Design review of a minibinder against a DUF5678 domain-containing protein

The target sequence, from a Nitrososphaerota archaeon: MATIAIKNVDERLHRQIKALASLRGKKMGEVVNEALRLWILLTAKGASMDDWMKLEEEARNDNAVYSREESTLRASHPGEYVALANGRLLGTYDTAKKAYAEVLNAGARHGIVTRIEEKQTKVIDLGWSVMEQLSQ

The starting minibinder, 75 residues long: EEWIELVVYDASRRDGSPYNPAELRAFLASLSDSDARLVREALRLAREDAARGRPVRLVIRRDGGNVIVNIYFPQ

A model of the two together, with the target as the first chain:
Amino acid sequence: MATIAIKNVDERLHRQIKALASLRGKKMGEVVNEALRLWILLTAKGASMDDWMKLEEEARNDNAVYSREESTLRASHPGEYVALANGRLLGTYDTAKKAYAEVLNAGARHGIVTRIEEKQTKVIDLGWSVMEQLSQ
Amino acid sequence: EEWIELVVYDASRRDGSPYNPAELRAFLASLSDSDARLVREALRLAREDAARGRPVRLVIRRDGGNVIVNIYFPQ
């Protein structure tokens, strides 16, 4: 373990990372190490951090639109497939293939395809677990 | 070149590693019939895109009982 000093850290970024570390119960050293590992990984792959962040922002916008439209879609288009991209609802379709094709036709770097359920199931807030935990 | 990447959304697995075949099989076995059809069709279409030289990353998450497919074209 090493101690390092870094100057010229953006003040807003510093406040955000401190707040998130505290929320997650992580020490600042742990969070910084995680960030450095990610940066090294992206750099080794020839990827740009800026491009990655723009793509994640595009994805976040698309997910926000879906969350906003979900109940209306369930009321009006149960059992149909929906496509979203470019921060907007592209339409509803009778197959996943058509919905996927519309995402491709939108020319976006991110899109969403899902099926509108006819009856809302009870929410289970477990997320997807690591497969080894499920298959044992 | 010709690849797809499947990422199951889980806060503990944010390392970006691709889904192995055993993990994918277990994931599909856990889904309802309609959700499994959605995921299989998305995977089939992503493989067709990858075969045409366009890599695809699929991120699959469950939200309110719905399975949502996020499709990325990282280029």
């Amino acid at each position: 373990m090493a101690t390092i000093a870094i100057k010229n850290v953006d003040e807003r970024l510093h406040r955000q990372i401190k707040a998130l570390a505290s929320l997650r119960g992580k020490k600042m050293g742990e969070v910084v190490n995680e960030a450095l590992r990610l940066w090294i990984l992206l750099t080794a792959k020839g990827a740009s951090m800026d491009d990655w962040m723009k793509l994640e922002e595009e994805a976040r916008n698309d997910n926000a639109v879906y969350s906003r439209e979900e109940s209306t879609l369930r009321a009006s288009h149960p059992g149909e497939y929906v496509a979203l991209a470019n921060g907007r609802l592209l339409g509803t379709y009778d197959t996943a293939k058509k919905a996927y094709a519309e995402v491709l036709n939108a020319g976006a770097r991110h899109g969403i395809v899902t099926r509108i359920e006819e009856k809302q199931t009870k929410v289970i807030d477990l997320g997807w677990s690591v497969m080894e935990q499920l298959s044992q | 070149e010709e690849w797809i990447e499947l990422v199951v959304y889980d806060a503990s697995r944010r390392d970006g590693s691709p889904y192995n075949p055993a993990e994918l099989r277990a994931f599909l076995a856990s889904l309802s019939d309609s959700d499994a059809r959605l995921v299989r069709e998305a995977l089939r279409l992503a493989r067709e895109d990858a075969a045409r030289g366009r890599p695809v990353r699929l991120v699959i998450r469950r939200d309110g009982g719905n399975v949502i497919v996020n499709i990325y074209f990282p280029q």

The site centred on the target's strand from G111 to R115. The binder's second strand paired with it through backbone hydrogen bonds, while the binder's second helix lay against target Y81, A96, K97, Y100 and L104. All structures, and all verdicts on whether binding rose, fell or held, were computed rather than measured. Each candidate was made from the best design so far, called the template, and compared with it.

The first candidate carried V69W, in the second strand, where the valine shared a backbone hydrogen bond with target V113. Predicted affinity declined from that of the template. The candidate could not be placed reliably on the target, perhaps because tryptophan was too bulky to let the strands pair.

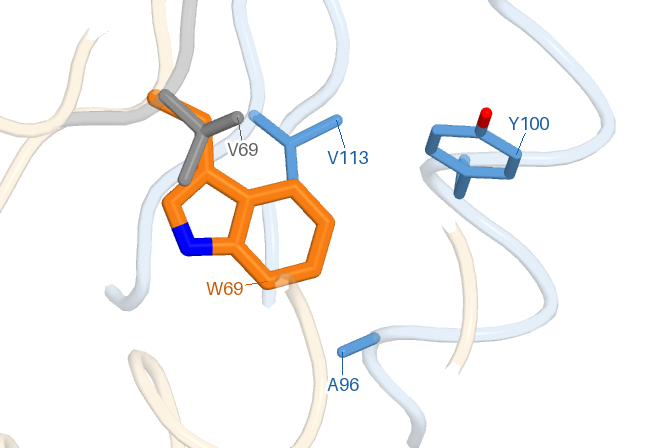
V69W near target A96, Y100 and V113, with the old side chain in gray, the new one in orange and target residues in blue. In every panel, a dashed line is a polar contact in that particular model; the text goes by what most predictions agree on, which may be fewer bonds.

Y9F+S34D combined a mutation at a loop tyrosine that had no lasting target contact with one at a second-helix serine resting against target R115. Placed in the template, the pair shifted modelled binding favorably, and both were kept. D34 added a salt bridge to R115, while F9 stayed off the interface. The pose moved, bringing binder R54 against target L104 and binder I68 against target T114. Charge pairing was the likeliest reason, although neither mutation was tried alone.

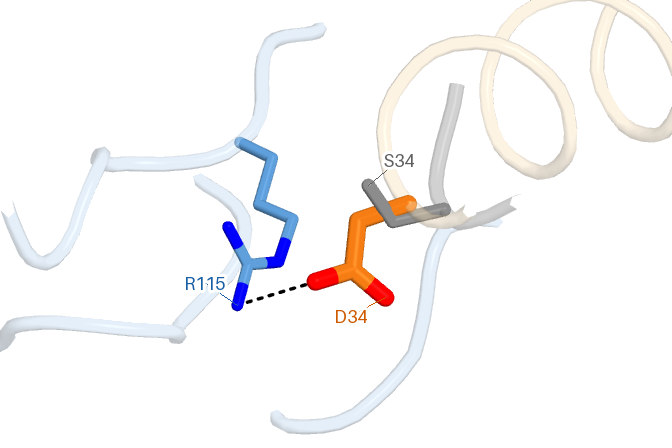
S34D beside target R115.

V8H changed a loop valine with no persistent contact with the target. In computed binding, the advantage went to the candidate, which became the template. H8 made no regular contact either, but the pose shifted and binder Q75 came to lie against target R109. Any benefit from the histidine was presumably indirect.

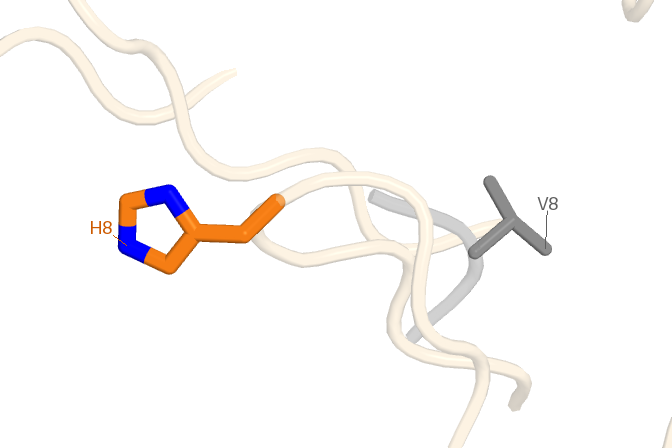
V8H, with the old binder laid onto the new pose and no target residue close enough to draw.

I68S replaced a second-strand isoleucine that nestled against target Y66, I112 and T114. According to the structural model, it decreased binding sharply. Serine retained only T114, and in the altered pose binder D49 no longer leaned on target Y100. A small polar side chain probably could not cover the hydrophobic patch formed by target Y66 and I112.

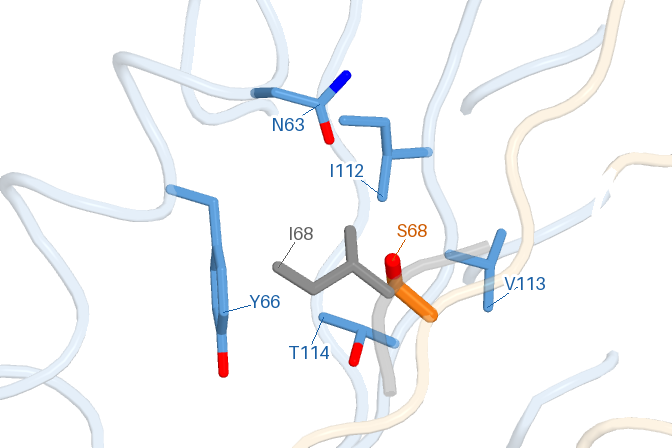
I68S among target N63, Y66, I112, V113 and T114.

I71V shortened another isoleucine on that strand, one that touched target Y100 and V113 and shared a backbone hydrogen bond with target G111. When it was introduced, predicted binding was greatly weakened. Valine kept the backbone bond and the Y100 contact but lost V113, and the pose moved. Removing just one methylene group apparently loosened a close hydrophobic fit.

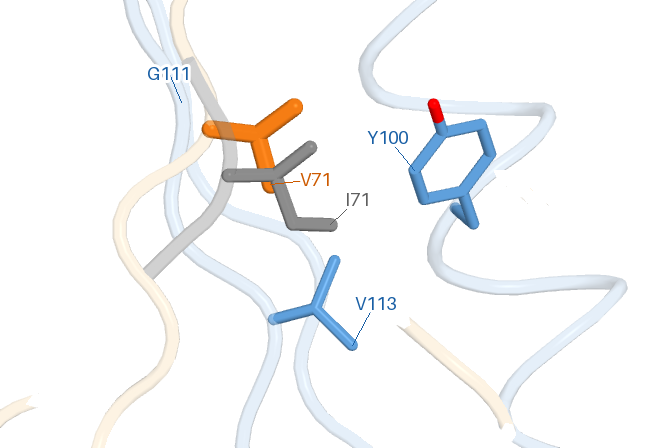
I71V with target Y100, G111 and V113.

V67Q altered a second-strand valine joined to target T114 by a backbone hydrogen bond. With this mutation, expected affinity fell steeply. No dependable bound arrangement emerged, so there were no new contacts to inspect. Valine favors strand geometry, and the longer, polar glutamine may have unsettled this end of the pairing.

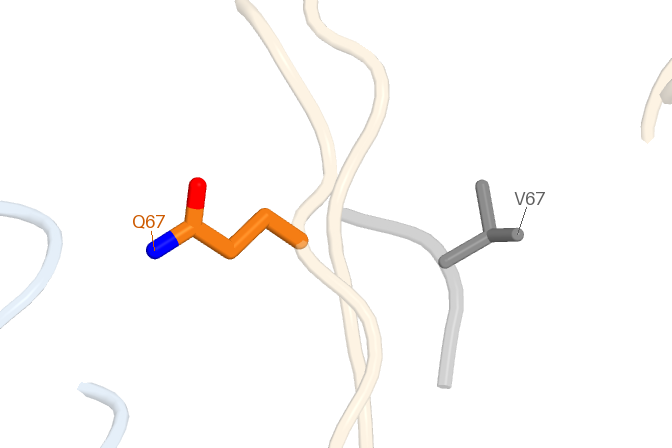
V67Q, with the candidate laid onto the earlier design's pose and no target residue near enough to show.

F73P lay in the loop just past the strand, where phenylalanine contacted target V103 and L104 and made a backbone hydrogen bond with target R109. The affinity prediction was an improvement over the template, and the mutation was carried forward. P73 sat against L104 and R109 without that hydrogen bond. Binder I71 now reached target V103, while binder D49 stopped packing against target Y100. Proline may have stiffened the strand's exit in a suitable shape, outweighing the lost contacts.

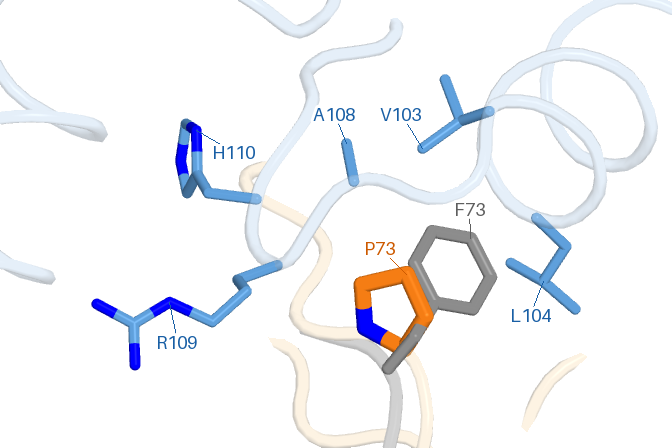
F73P alongside target V103, L104, A108, R109 and H110.

A42L enlarged a second-helix alanine that only grazed target Y100. It left modelled binding about where it was, and the template kept alanine. Leucine reached target Y100 and V113, and binder D49 settled against Y100 again, but binder E41 lost target A96. The gains and the loss may have cancelled.

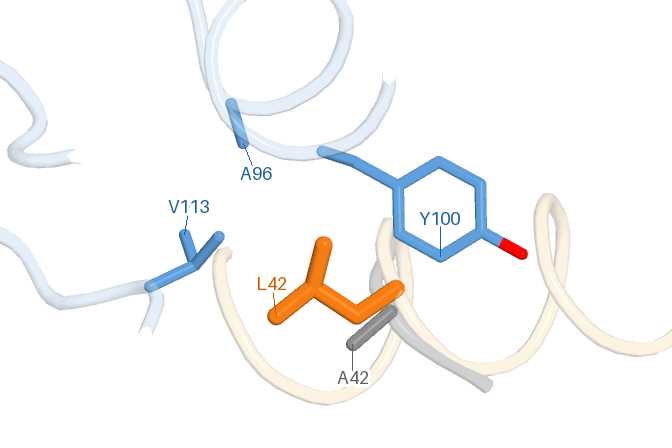
A42L with target A96, Y100 and V113.

P74L exchanged a proline in the binder's C-terminal loop that had no sustained target contact. On predicted binding, the template held the advantage. Leucine found no partner either, and as the pose shifted, binder Q75 left target R109 while binder D49 regained its packing against target Y100. The proline probably helped by restraining the tail.

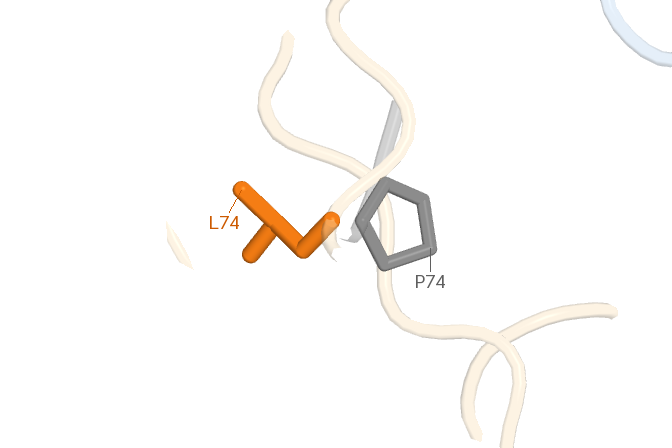
P74L, with no target residue within drawing distance.

N70D+P74L joined the same tail mutation to one at a second-strand asparagine, which hydrogen-bonded to target N63 and H110 and lay against the latter. The model indicated decreased binding. D70 kept its H110 interactions but lost the bond to N63, possibly because aspartate lacks asparagine's amide donor. In the shifted pose, binder N66 gained a hydrogen bond to target Y66, and binder Q75 again lost target R109. Since P74L alone also fared worse, no separate cost could be assigned to N70D.

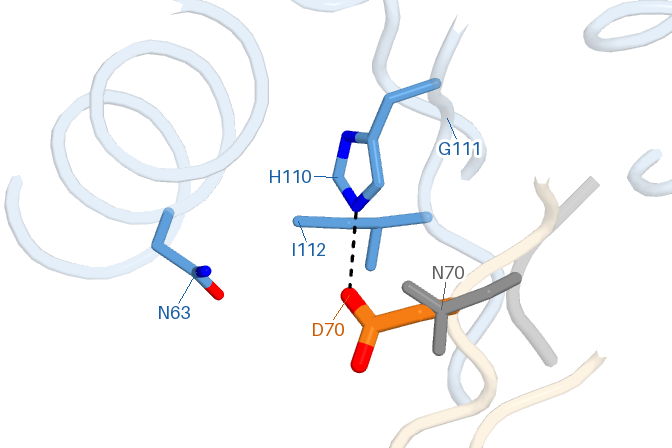
N70D near target N63, H110, G111 and I112.

E1Q removed the side-chain charge of the binder's first residue, which did not consistently touch the target. Computed binding was essentially unchanged, and the mutation was not adopted. Glutamine also stayed clear of the interface, which probably explained the indifference.

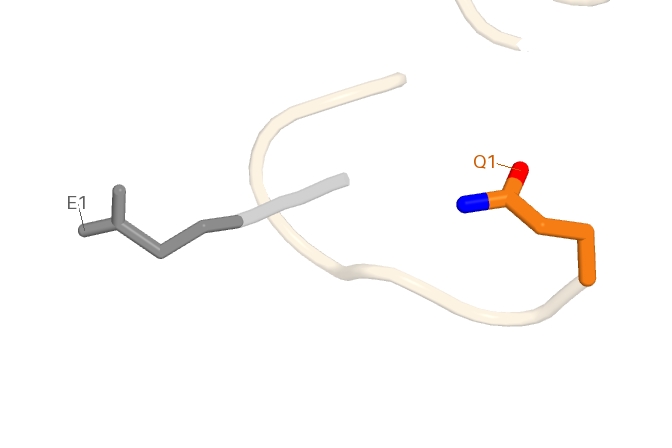
E1Q, with the old binder laid onto the new pose and no target residue close enough to appear.

D33E lengthened an acidic second-helix residue with no regular partner on the target. Predicted affinity was preserved, and the template stayed as it was. The pose shifted, but E33 formed no stable contact, as might be expected of a conservative change outside the interface.

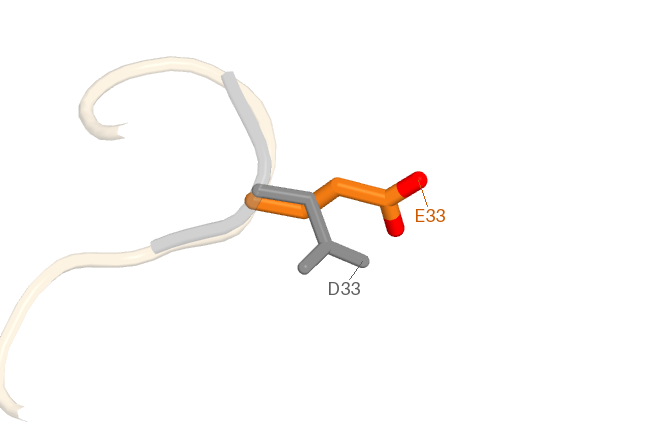
D33E, with no target residue near enough to draw.

V56I+P74L paired the tail mutation with one at a loop valine that brushed target Y100 and L104. Modelled affinity showed a large decline from the template. I56 pressed against L104, L74 remained free, and the pose changed so that binder L38 met target Y100 and V113. Binder L45 lost target K97, binder I68 lost target I112, and the hydrogen bond from binder D49 to target Y100 broke. The drop exceeded that of P74L alone, suggesting that extra bulk at position 56 displaced the binder, at least in this combination.

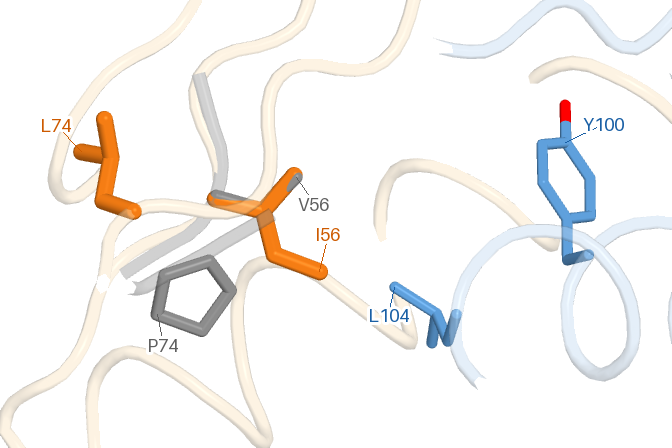
V56I+P74L with target Y100 and L104.

Y72F removed the hydroxyl from a second-strand tyrosine that lay against target L55 and H110 and hydrogen-bonded to target E56. Placed in the template, it shifted predicted binding unfavorably. Phenylalanine kept L55 and H110 and also touched target A59, but it could not bond to E56, which was the likely cost.

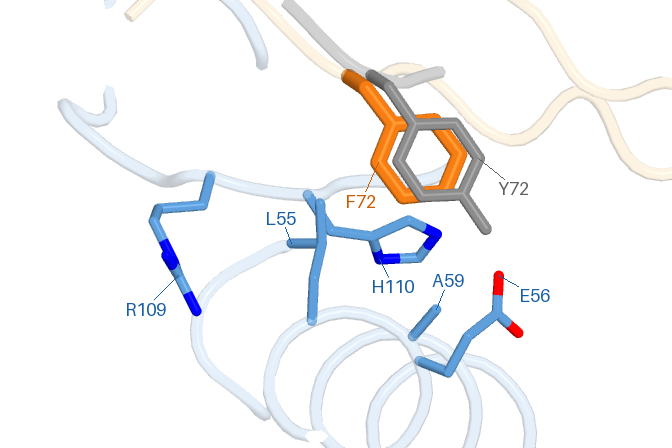
Y72F among target L55, E56, A59, R109 and H110.

Y72H put a smaller, more polar ring in place of the same tyrosine, with its contacts to target L55, E56 and H110. The computed binding comparison favored the template by a wide margin. The model found no trustworthy placement for this candidate. Taken with the milder loss for phenylalanine, this suggested that the larger, more hydrophobic ring mattered most and that the hydroxyl added to it.

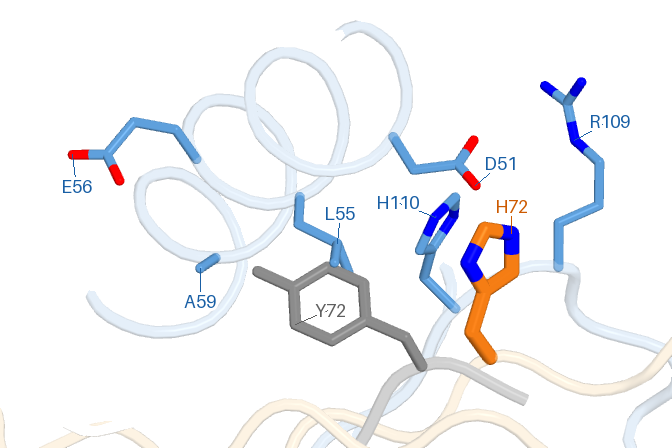
Y72H among target D51, L55, E56, A59, R109 and H110.

A46V added bulk to a second-helix alanine in marginal contact with target Y100. According to the structural model, binding decreased. Valine made no lasting contact, and the pose shifted, bringing binder L38 to target Y100 and binder E41 to target K97. As with V56I+P74L, binder L45 and I68 lost target K97 and I112 respectively, and binder D49 lost its hydrogen bond to Y100. A branched side chain, less suited to a helix than alanine, may have changed how this helix sat.

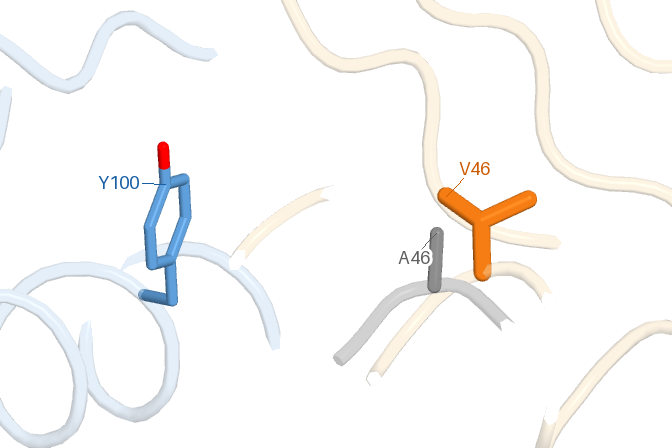
A46V beside target Y100.

The best design overall carried V8H+Y9F+S34D+F73P. It was predicted to bind far better than the starting design, and its interface was modelled with confidence.

Its sequence: EEWIELVHFDASRRDGSPYNPAELRAFLASLSDDDARLVREALRLAREDAARGRPVRLVIRRDGGNVIVNIYPPQ

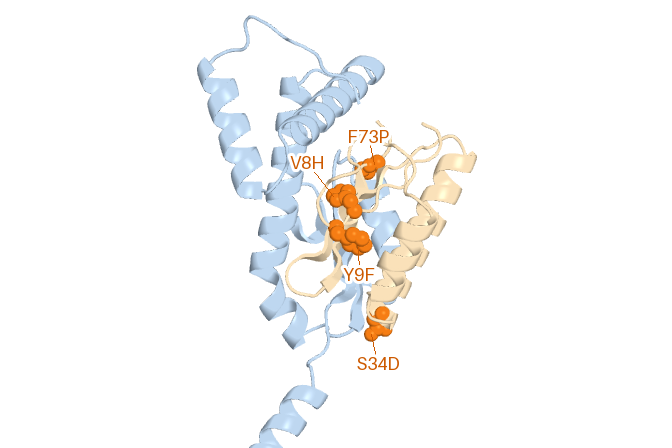
The whole final complex, with the target in pale blue, the binder in pale orange and the side chains that differ from the start as orange spheres.

For this target, the predictions favored a binder strand paired with the target's strand through the backbone at V67, V69 and I71. Its side chains needed a close fit: valines at 67 and 69, isoleucine at 68 against target Y66, I112 and T114, and isoleucine at 71 against target Y100, V103 and V113. Tyrosine was preferred at binder position 72, offering a ring to target L55 and H110 and a hydroxyl to target E56. Binder N70 supplied hydrogen bonds to target N63 and H110, although its contribution was never isolated.

Around that strand, the favored design had an acid at binder position 34 facing target R115, and prolines at 73 and 74. It also carried H8 and F9, whose roles the contacts did not explain. Binder L38, E41, L45 and D49 held the helix against the target, and binder R57 formed a salt bridge with target E56, but none of these was varied. The predictions argued against shrinking the strand's isoleucines, putting a very bulky residue at 69 or a long polar one at 67, replacing Y72 or P74, and adding bulk at 46 or, less certainly, 56. The mutations tried at 1, 33 and 42 made little predicted difference.